A nanobody against a MarR family regulator, edit by edit

The target, a MarR family transcriptional regulator from Ignatzschineriaceae: MLLIGRLINCTILISDELEKLYATHHINRGEFDVLATLRRGGKPYELTPTELFSTLMITSGTMTNRLQQLKKKGLITRIANPQDARSLKVVLSPKGLAVIDQLIYQHVALEKTLYQLIPQETQRALEANLGDWLQGLRERNI

The starting binder, a 114-residue nanobody: QVQLVESGGGLVQAGGSLRLSCAASGSDLSLHFTGWYRQAPGKQRELVAAINWYEQIKYADSVKGRFTLSRDNAKNTVYLQMNSLKPEDTAVYYCNVIAGRDYWGQGTQVTVSS

Backbone model:
Amino acid sequence: MLLIGRLINCTILISDELEKLYATHHINRGEFDVLATLRRGGKPYELTPTELFSTLMITSGTMTNRLQQLKKKGLITRIANPQDARSLKVVLSPKGLAVIDQLIYQHVALEKTLYQLIPQETQRALEANLGDWLQGLRERNI
Amino acid sequence: QVQLVESGGGLVQAGGSLRLSCAASGSDLSLHFTGWYRQAPGKQRELVAAINWYEQIKYADSVKGRFTLSRDNAKNTVYLQMNSLKPEDTAVYYCNVIAGRDYWGQGTQVTVSS
Repeated sequence: MLLIGRLINCTILISDELEKLYATHHINRGEFDVLATLRRGGKPYELTPTELFSTLMITSGTMTNRLQQLKKKGLITRIANPQDARSLKVVLSPKGLAVIDQLIYQHVALEKTLYQLIPQETQRALEANLGDWLQGLRERNI
Repeated sequence: QVQLVESGGGLVQAGGSLRLSCAASGSDLSLHFTGWYRQAPGKQRELVAAINWYEQIKYADSVKGRFTLSRDNAKNTVYLQMNSLKPEDTAVYYCNVIAGRDYWGQGTQVTVSS
């Protein structure tokens, strides 16, 4: 099917460009998603592991791996959770904040470059049509 | 200051439908995790449905196929369409947004009579 094949190829090509960007900061997409989630929430840039894996809609095991790698890279730290002594909150380190702030600017610039490959009218129509398609898929529980 | 206002709750017969709304001010819902939780008397609060910024949606197993979550970015509002309601869906339903902190609405009561 031409439509499905094109969608898959666009996804692969765009994902490859984004992974190249993440790699310049020695992280992958999963690690970027964690840093971006913490940053997007505003000061003090902290969430529990449960909030993180729920927000990113991934398993707790996958989140544990990402957090371990990010801690090893010095991009996050852990602090006490006053609401639950058995768990620690995840917070951006100063290094992690600097990395994600730079990477967000580069991510927006890359996205703009990718969007500009097609006319603005086509961009708007594609966004609307993909939104409709996504809604249809959700209504069928796919 | 994020404020969340739930509406659309009420009393309905089993098999009926309700549509809950959560209107947000002070934050753009399209940028955050937004979810519906519910709490029945004497029970723990449980996740019902949620949407993240990638527009990925998760449902509790007990509501899959019956409940549909949607978001209207222009109105900064998240909806929960609840169909084929059962007495066990009776609970207070809360809207939650994670935007650096957890924000909760005051809740809206849903009562399903048999």

The site comprised target residues D33, T37, R40, G41, E51, S54, T55, L56, L134 and R138 in helices, and E46, L47, M57 and N141 in loops. Numbering runs sequentially along each chain, not by an antibody scheme. All structures and binding changes here were computed from modelled interfaces, not measured. Each variant was made from, and judged against, the best design so far, called the parent sequence. The first parent was the starting nanobody, which could not be placed on the target with confidence.

Variant 1. Under Y54R, the interface with the target was predicted to become weaker. The edit exchanged an aromatic side chain in the binder's CDR2 loop for a flexible, positively charged one. Neither version had a reliable placement, so no contact could account for the difference. The parent sequence stayed.

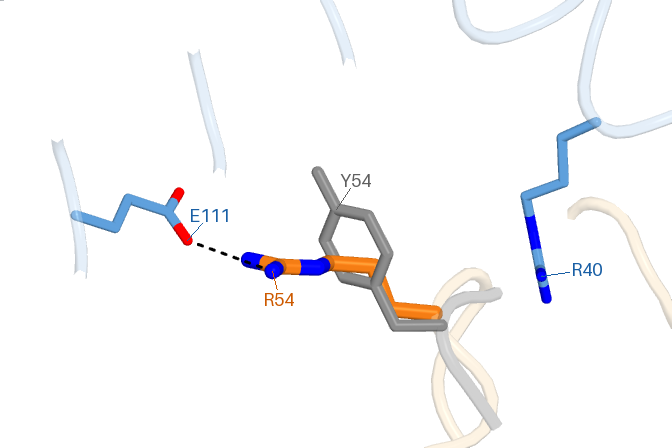
Y54R near target R40 and E111, with the old binder laid onto the new pose; in the close-ups the old side chain is gray, the new one orange and the target's residues blue. In every panel, a dashed line is a polar contact in that particular model; the description keeps to bonds found in a majority of the models.

Variant 2. The predicted effect of N52S on binding was a reduction. Serine kept this CDR2 position polar but shortened its reach. The binding mode remained uncertain, leaving the loss without a structural explanation, and the edit was dropped.

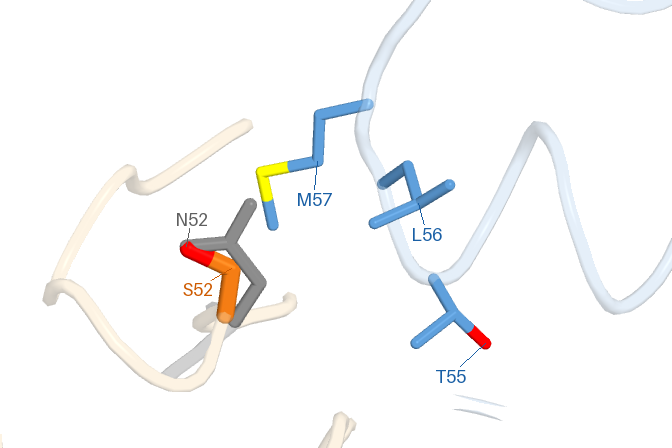
N52S with target T55, L56 and M57.

Variant 3. F33R seemed, in the model, to hurt binding. It replaced a hydrophobic ring in CDR1 with a charged chain. Again there was no trustworthy complex in which to compare contacts, and the binder kept F33.

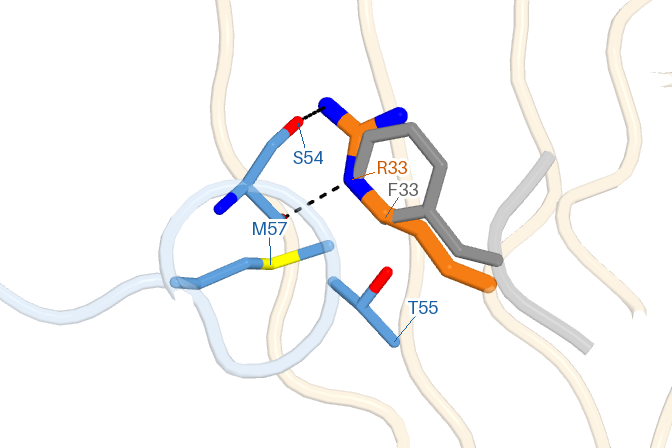
F33R with target S54, T55 and M57.

Variant 4. After N52Y, predicted affinity was reduced. Enlarging this CDR2 side chain did no more to settle the nanobody on the target than shrinking it had, and the cause of the decline could not be read from so doubtful a structure. The starting sequence remained the parent.

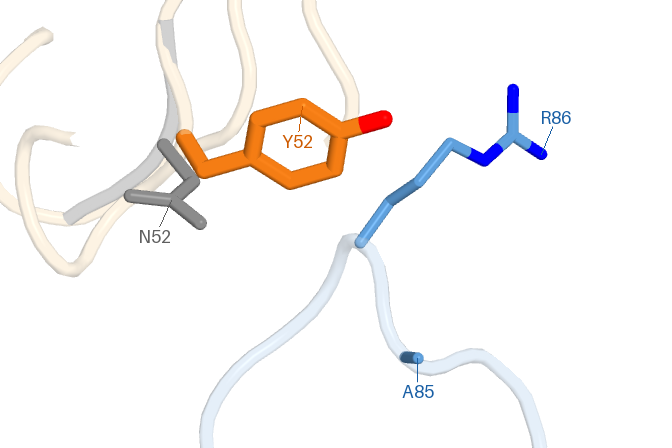
N52Y near target A85 and R86, with the old binder laid onto the new pose.

Variant 5. Under H32Y+D102S, the modelled interface became far stronger, and a credible binding mode appeared. In CDR1, Y32 lay against target R40 and hydrogen-bonded to its backbone. In CDR3, S102 hydrogen-bonded to target E51 through both backbone and side chain. Tyrosine offers a broad ring to rest along an arginine, while serine can donate a hydrogen bond to a glutamate that aspartate would tend to repel. Either change could have helped, and this variant could not divide the credit. Both entered the parent sequence.

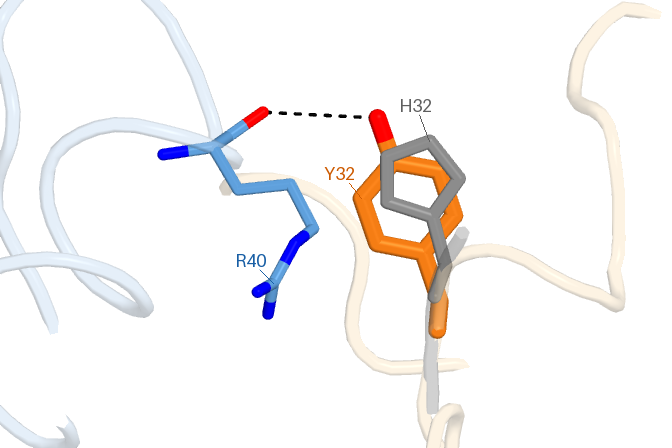
H32Y with target R40.

Variant 6. The computed effect of Q56L was a reduction in binding. The binder's Q56, in CDR2, had brushed target L56, M57 and R138, whereas leucine only grazed M57. Binder I98 gained packing against target L47, but the design still lost ground. A polar side chain may suit this lightly engaged position better, although such faint contacts are thin evidence. Q56 was retained.

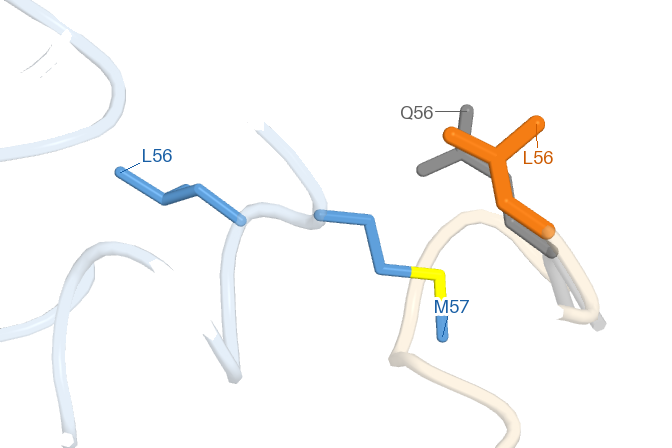
Binder edit Q56L with target L56 and M57.

Variant 7. F33Y appeared to help predicted binding. The CDR1 ring sat against target S54, T55 and M57 both before and after, so the contacts did not explain the gain. Possibly the added hydroxyl suited the partly polar surroundings while preserving the ring's fit. Y33 joined the parent sequence.

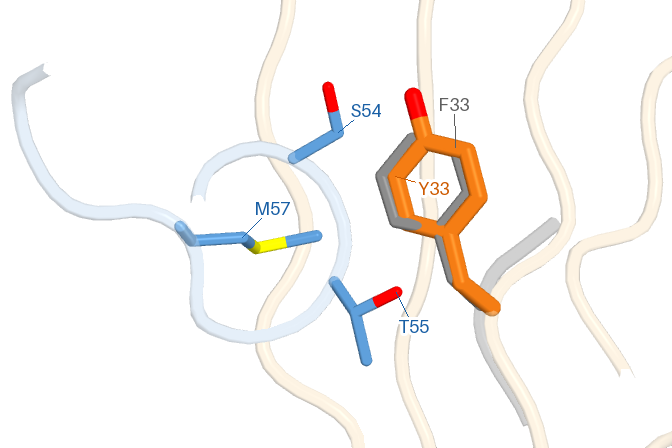
F33Y with target S54, T55 and M57.

Variant 8. After L31V+S102N, computed affinity was reduced. In CDR1, the backbone hydrogen bond from L31 to target R40 gave way to simple packing by valine. In CDR3, S102 had bonded to target E51 through its backbone; asparagine used its side chain instead and also rested against E51. Binder Y54 gained a hydrogen bond and packing with target D33. The lost backbone bonds may have outweighed these additions, but neither edit could be blamed alone, and neither was kept.

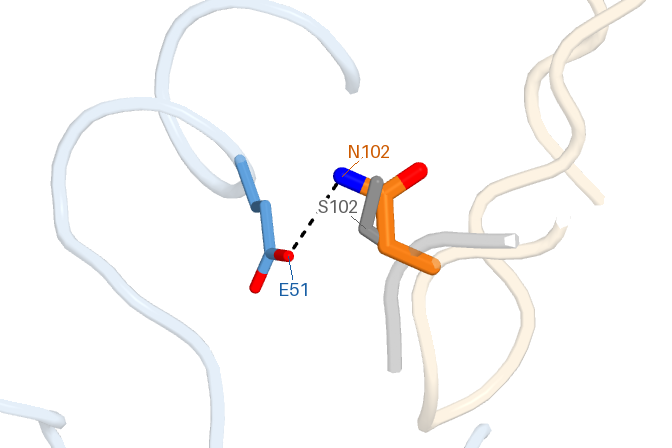
S102N with target E51.

Variant 9. Under N52Y+I57V, the interface was predicted to become far weaker, and the nanobody no longer had a dependable placement. Both positions lie in CDR2. N52 had hydrogen-bonded to the backbone of target T55 and leaned on M57, while I57 had packed against target R138. Tyrosine might have crowded a spot fitted to a small amide, and valine might have fallen short of R138. Their separate effects here were unknown, and the parent sequence stood.

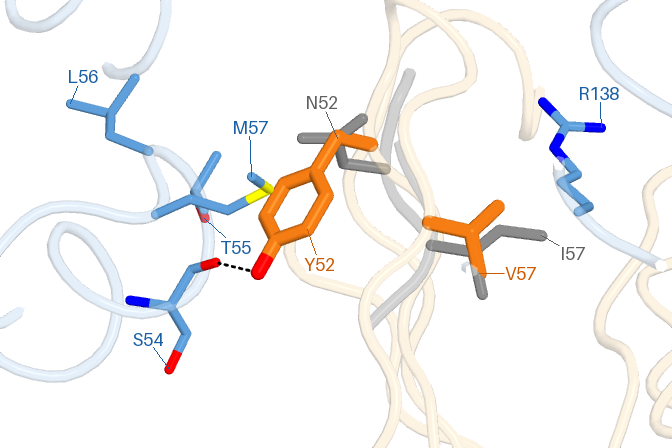
N52Y+I57V with target S54, T55, L56, M57 and R138.

Variant 10. The effect of I51F on modelled binding was a large reduction. Both side chains at this CDR2 position merely skimmed target M57, and binder Y54 even gained a hydrogen bond and packing with target D33, so the contacts did not explain the loss. Position 51 commonly faces into a nanobody's own fold, where a replacement could disturb the loop's support. I51 stayed.

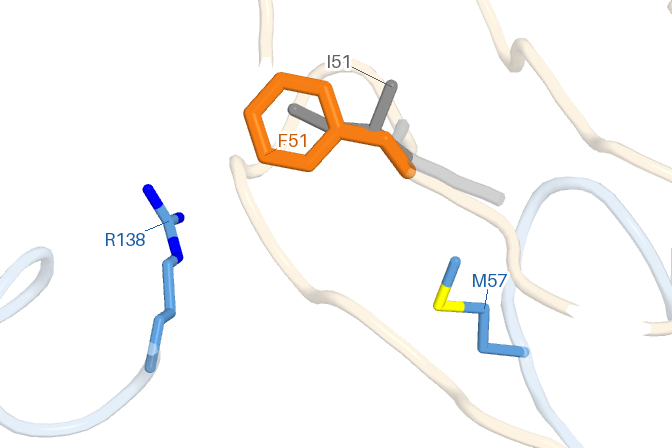
I51F with target M57 and R138.

Variant 11. Y32I seemed to hurt predicted binding badly. Tyrosine had supplied packing against target R40 and a hydrogen bond to its backbone; isoleucine, shorter and without a polar group, hardly reached it. Binder K58 also lost its packing with target M57, and S102 its backbone bond to target E51, although Y54 gained a hydrogen bond to target D33. These scattered changes suggested that Y32 helped to seat the whole nanobody. The edit was discarded.

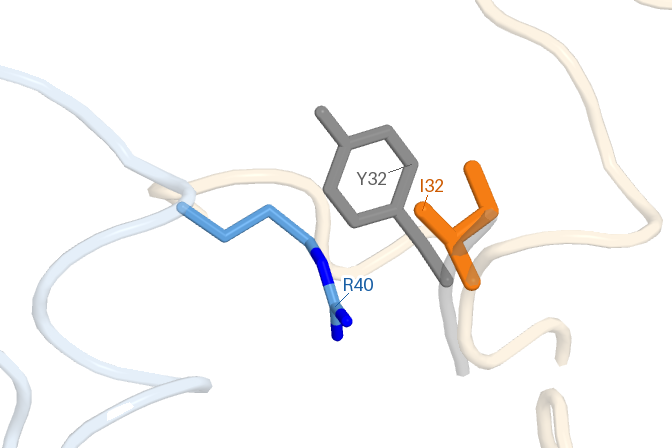
Y32I with target R40.

Variant 12. After I51L+S102V, predicted affinity was reduced. Leucine at binder position 51 grazed target R138 as well as M57. Valine at 102 packed against target E51 but lost the backbone hydrogen bond, and it had no hydroxyl to offer the carboxylate. That was a plausible cost, though inseparable from the change at 51. Binder Y54 again gained a hydrogen bond and packing with target D33 in a design that fared worse. The parent sequence was unchanged.

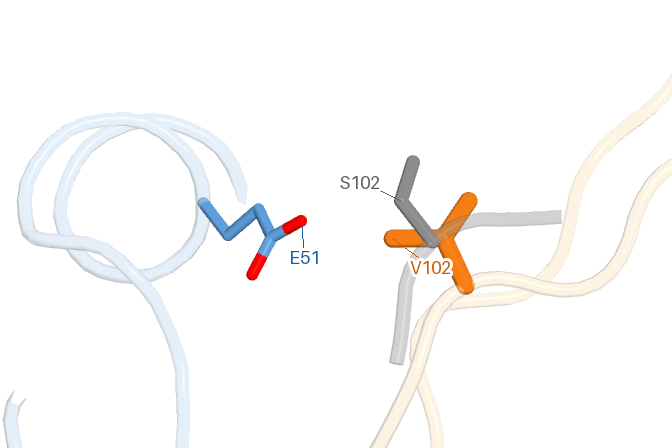
S102V with target E51.

Variant 13. Under Y32H, the computed interface became weaker. Restoring the original histidine gave up the packing and the hydrogen bond at target R40, leaving only a glancing touch, while binder Y54 gained a hydrogen bond to target D33. This reversal isolated a contribution from Y32, which was kept. Since histidine is also aromatic and can hydrogen-bond, tyrosine's advantage probably lay in its greater reach and larger ring.

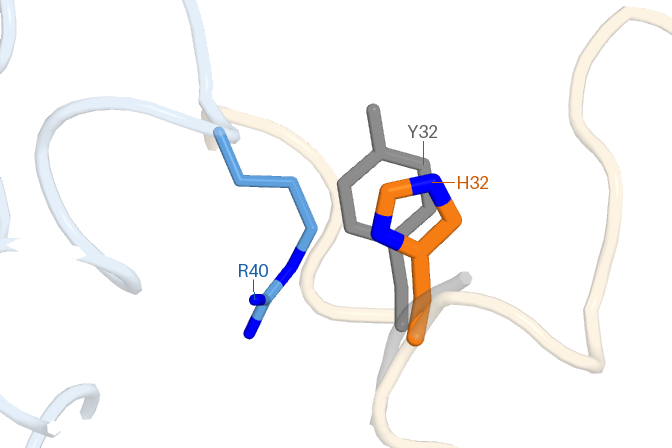
Y32H with target R40.

Variant 14. The predicted effect of Y54R on binding was an improvement. Binder Y54 had hydrogen-bonded to target R29; arginine instead formed a salt bridge with target D33. Pairing opposite charges apparently outweighed the loss of that bond and of binder Y33's packing against target M57. The same edit had fared worse in variant 1, which suggested that it paid off only once the rest of the interface held it near D33. R54 entered the parent sequence.

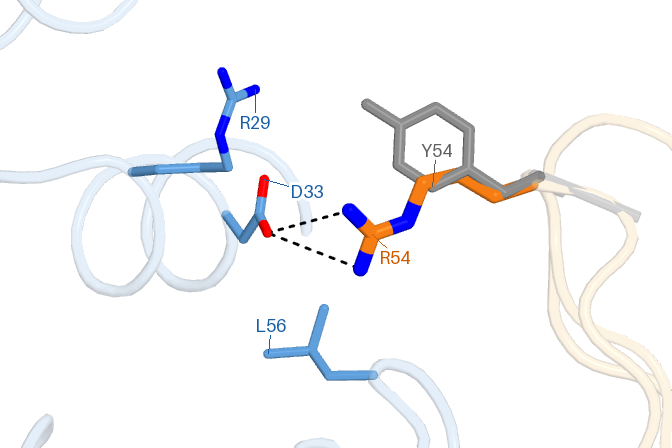
Y54R with target R29, D33 and L56.

Variant 15. I51R+R101M seemed, by computation, to hurt binding greatly. Binder I51 had only skimmed target M57, but arginine there brought a positive charge close to target R138. In CDR3, methionine at 101 made the same marginal contact with target L47 and E51 as arginine had. Repulsion from R138 was a reasonable suspect, though removing a positive charge near E51 could also have mattered. Neither edit was carried forward.

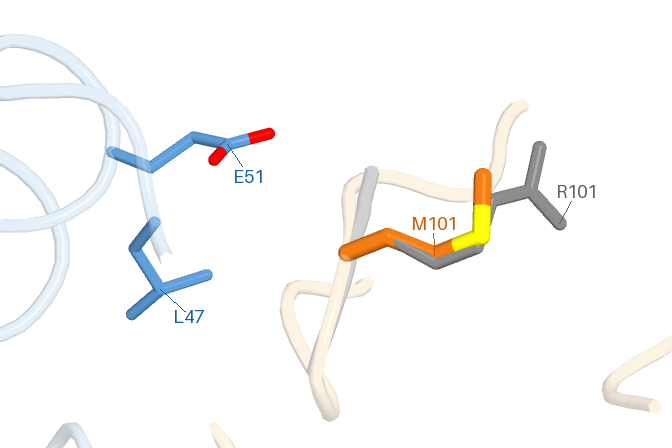
R101M with target L47 and E51.

Variant 16. After L31Y+Y33Q, modelled affinity was greatly reduced. In CDR1, Y31 kept the backbone hydrogen bond to target R40 and added packing against it. Q33 still lay against target S54 and T55, and added hydrogen bonds to S54 and the T55 backbone. Binder I98 also gained packing with target L47. The contacts looked richer and so did not explain the result. Losing the ring at 33 may have been costly, but so may the added bulk at 31. The parent sequence stayed.

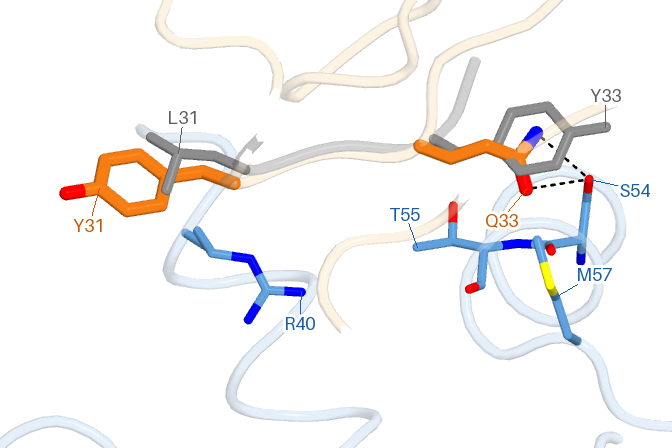
L31Y+Y33Q with target R40, S54, T55 and M57.

The best design overall was variant 14, carrying H32Y+F33Y+Y54R+D102S. It had a confidently modelled interface and was predicted to bind far better than the start.

Its sequence: QVQLVESGGGLVQAGGSLRLSCAASGSDLSLYYTGWYRQAPGKQRELVAAINWREQIKYADSVKGRFTLSRDNAKNTVYLQMNSLKPEDTAVYYCNVIAGRSYWGQGTQVTVSS

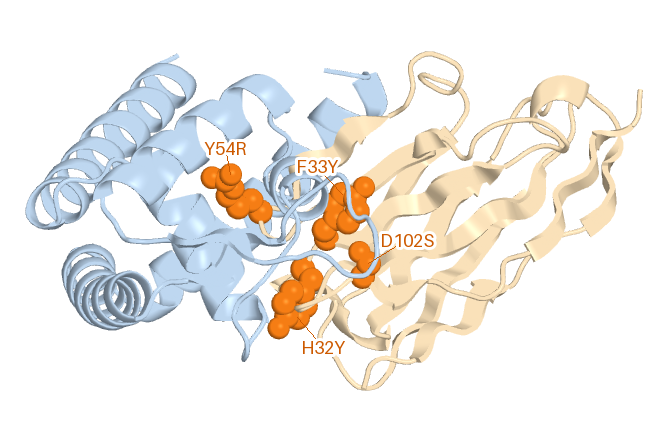
The whole final complex, with the target pale blue, the binder pale orange and the side chains that differ from the start as orange spheres.

For this target, the predictions favored tyrosine at binder position 32, long enough to lie along target R40 and bond to its backbone, beside a backbone hydrogen bond to R40 from binder L31. They favored an aromatic ring at 33, preferably tyrosine, against target S54 and T55, and, with the nanobody seated, arginine at 54 opposite target D33. At 102, the best design used a small, neutral serine to hydrogen-bond to target E51, with binder I98 packed alongside, although serine was never tested alone.

The rest of the modelled interface came from CDR2. Binder N52 bonded to the backbone of target T55 and, like K58, rested on target M57. Binder W53 spread its ring over target R40, T55 and L56, while the backbone of binder E55 and the side chain of I57 engaged target R138. Of these, W53, E55 and K58 were never varied.

The predictions argued against shorter side chains at 32, leucine at 56, and replacing N52 or I51, even though I51 scarcely met the target. With less certainty, because the edits came in pairs, they also disfavored a positive charge beside target R138, an acidic side chain beside target E51, and trading backbone hydrogen bonds for packing. Extra contacts alone were no guarantee of better predicted binding.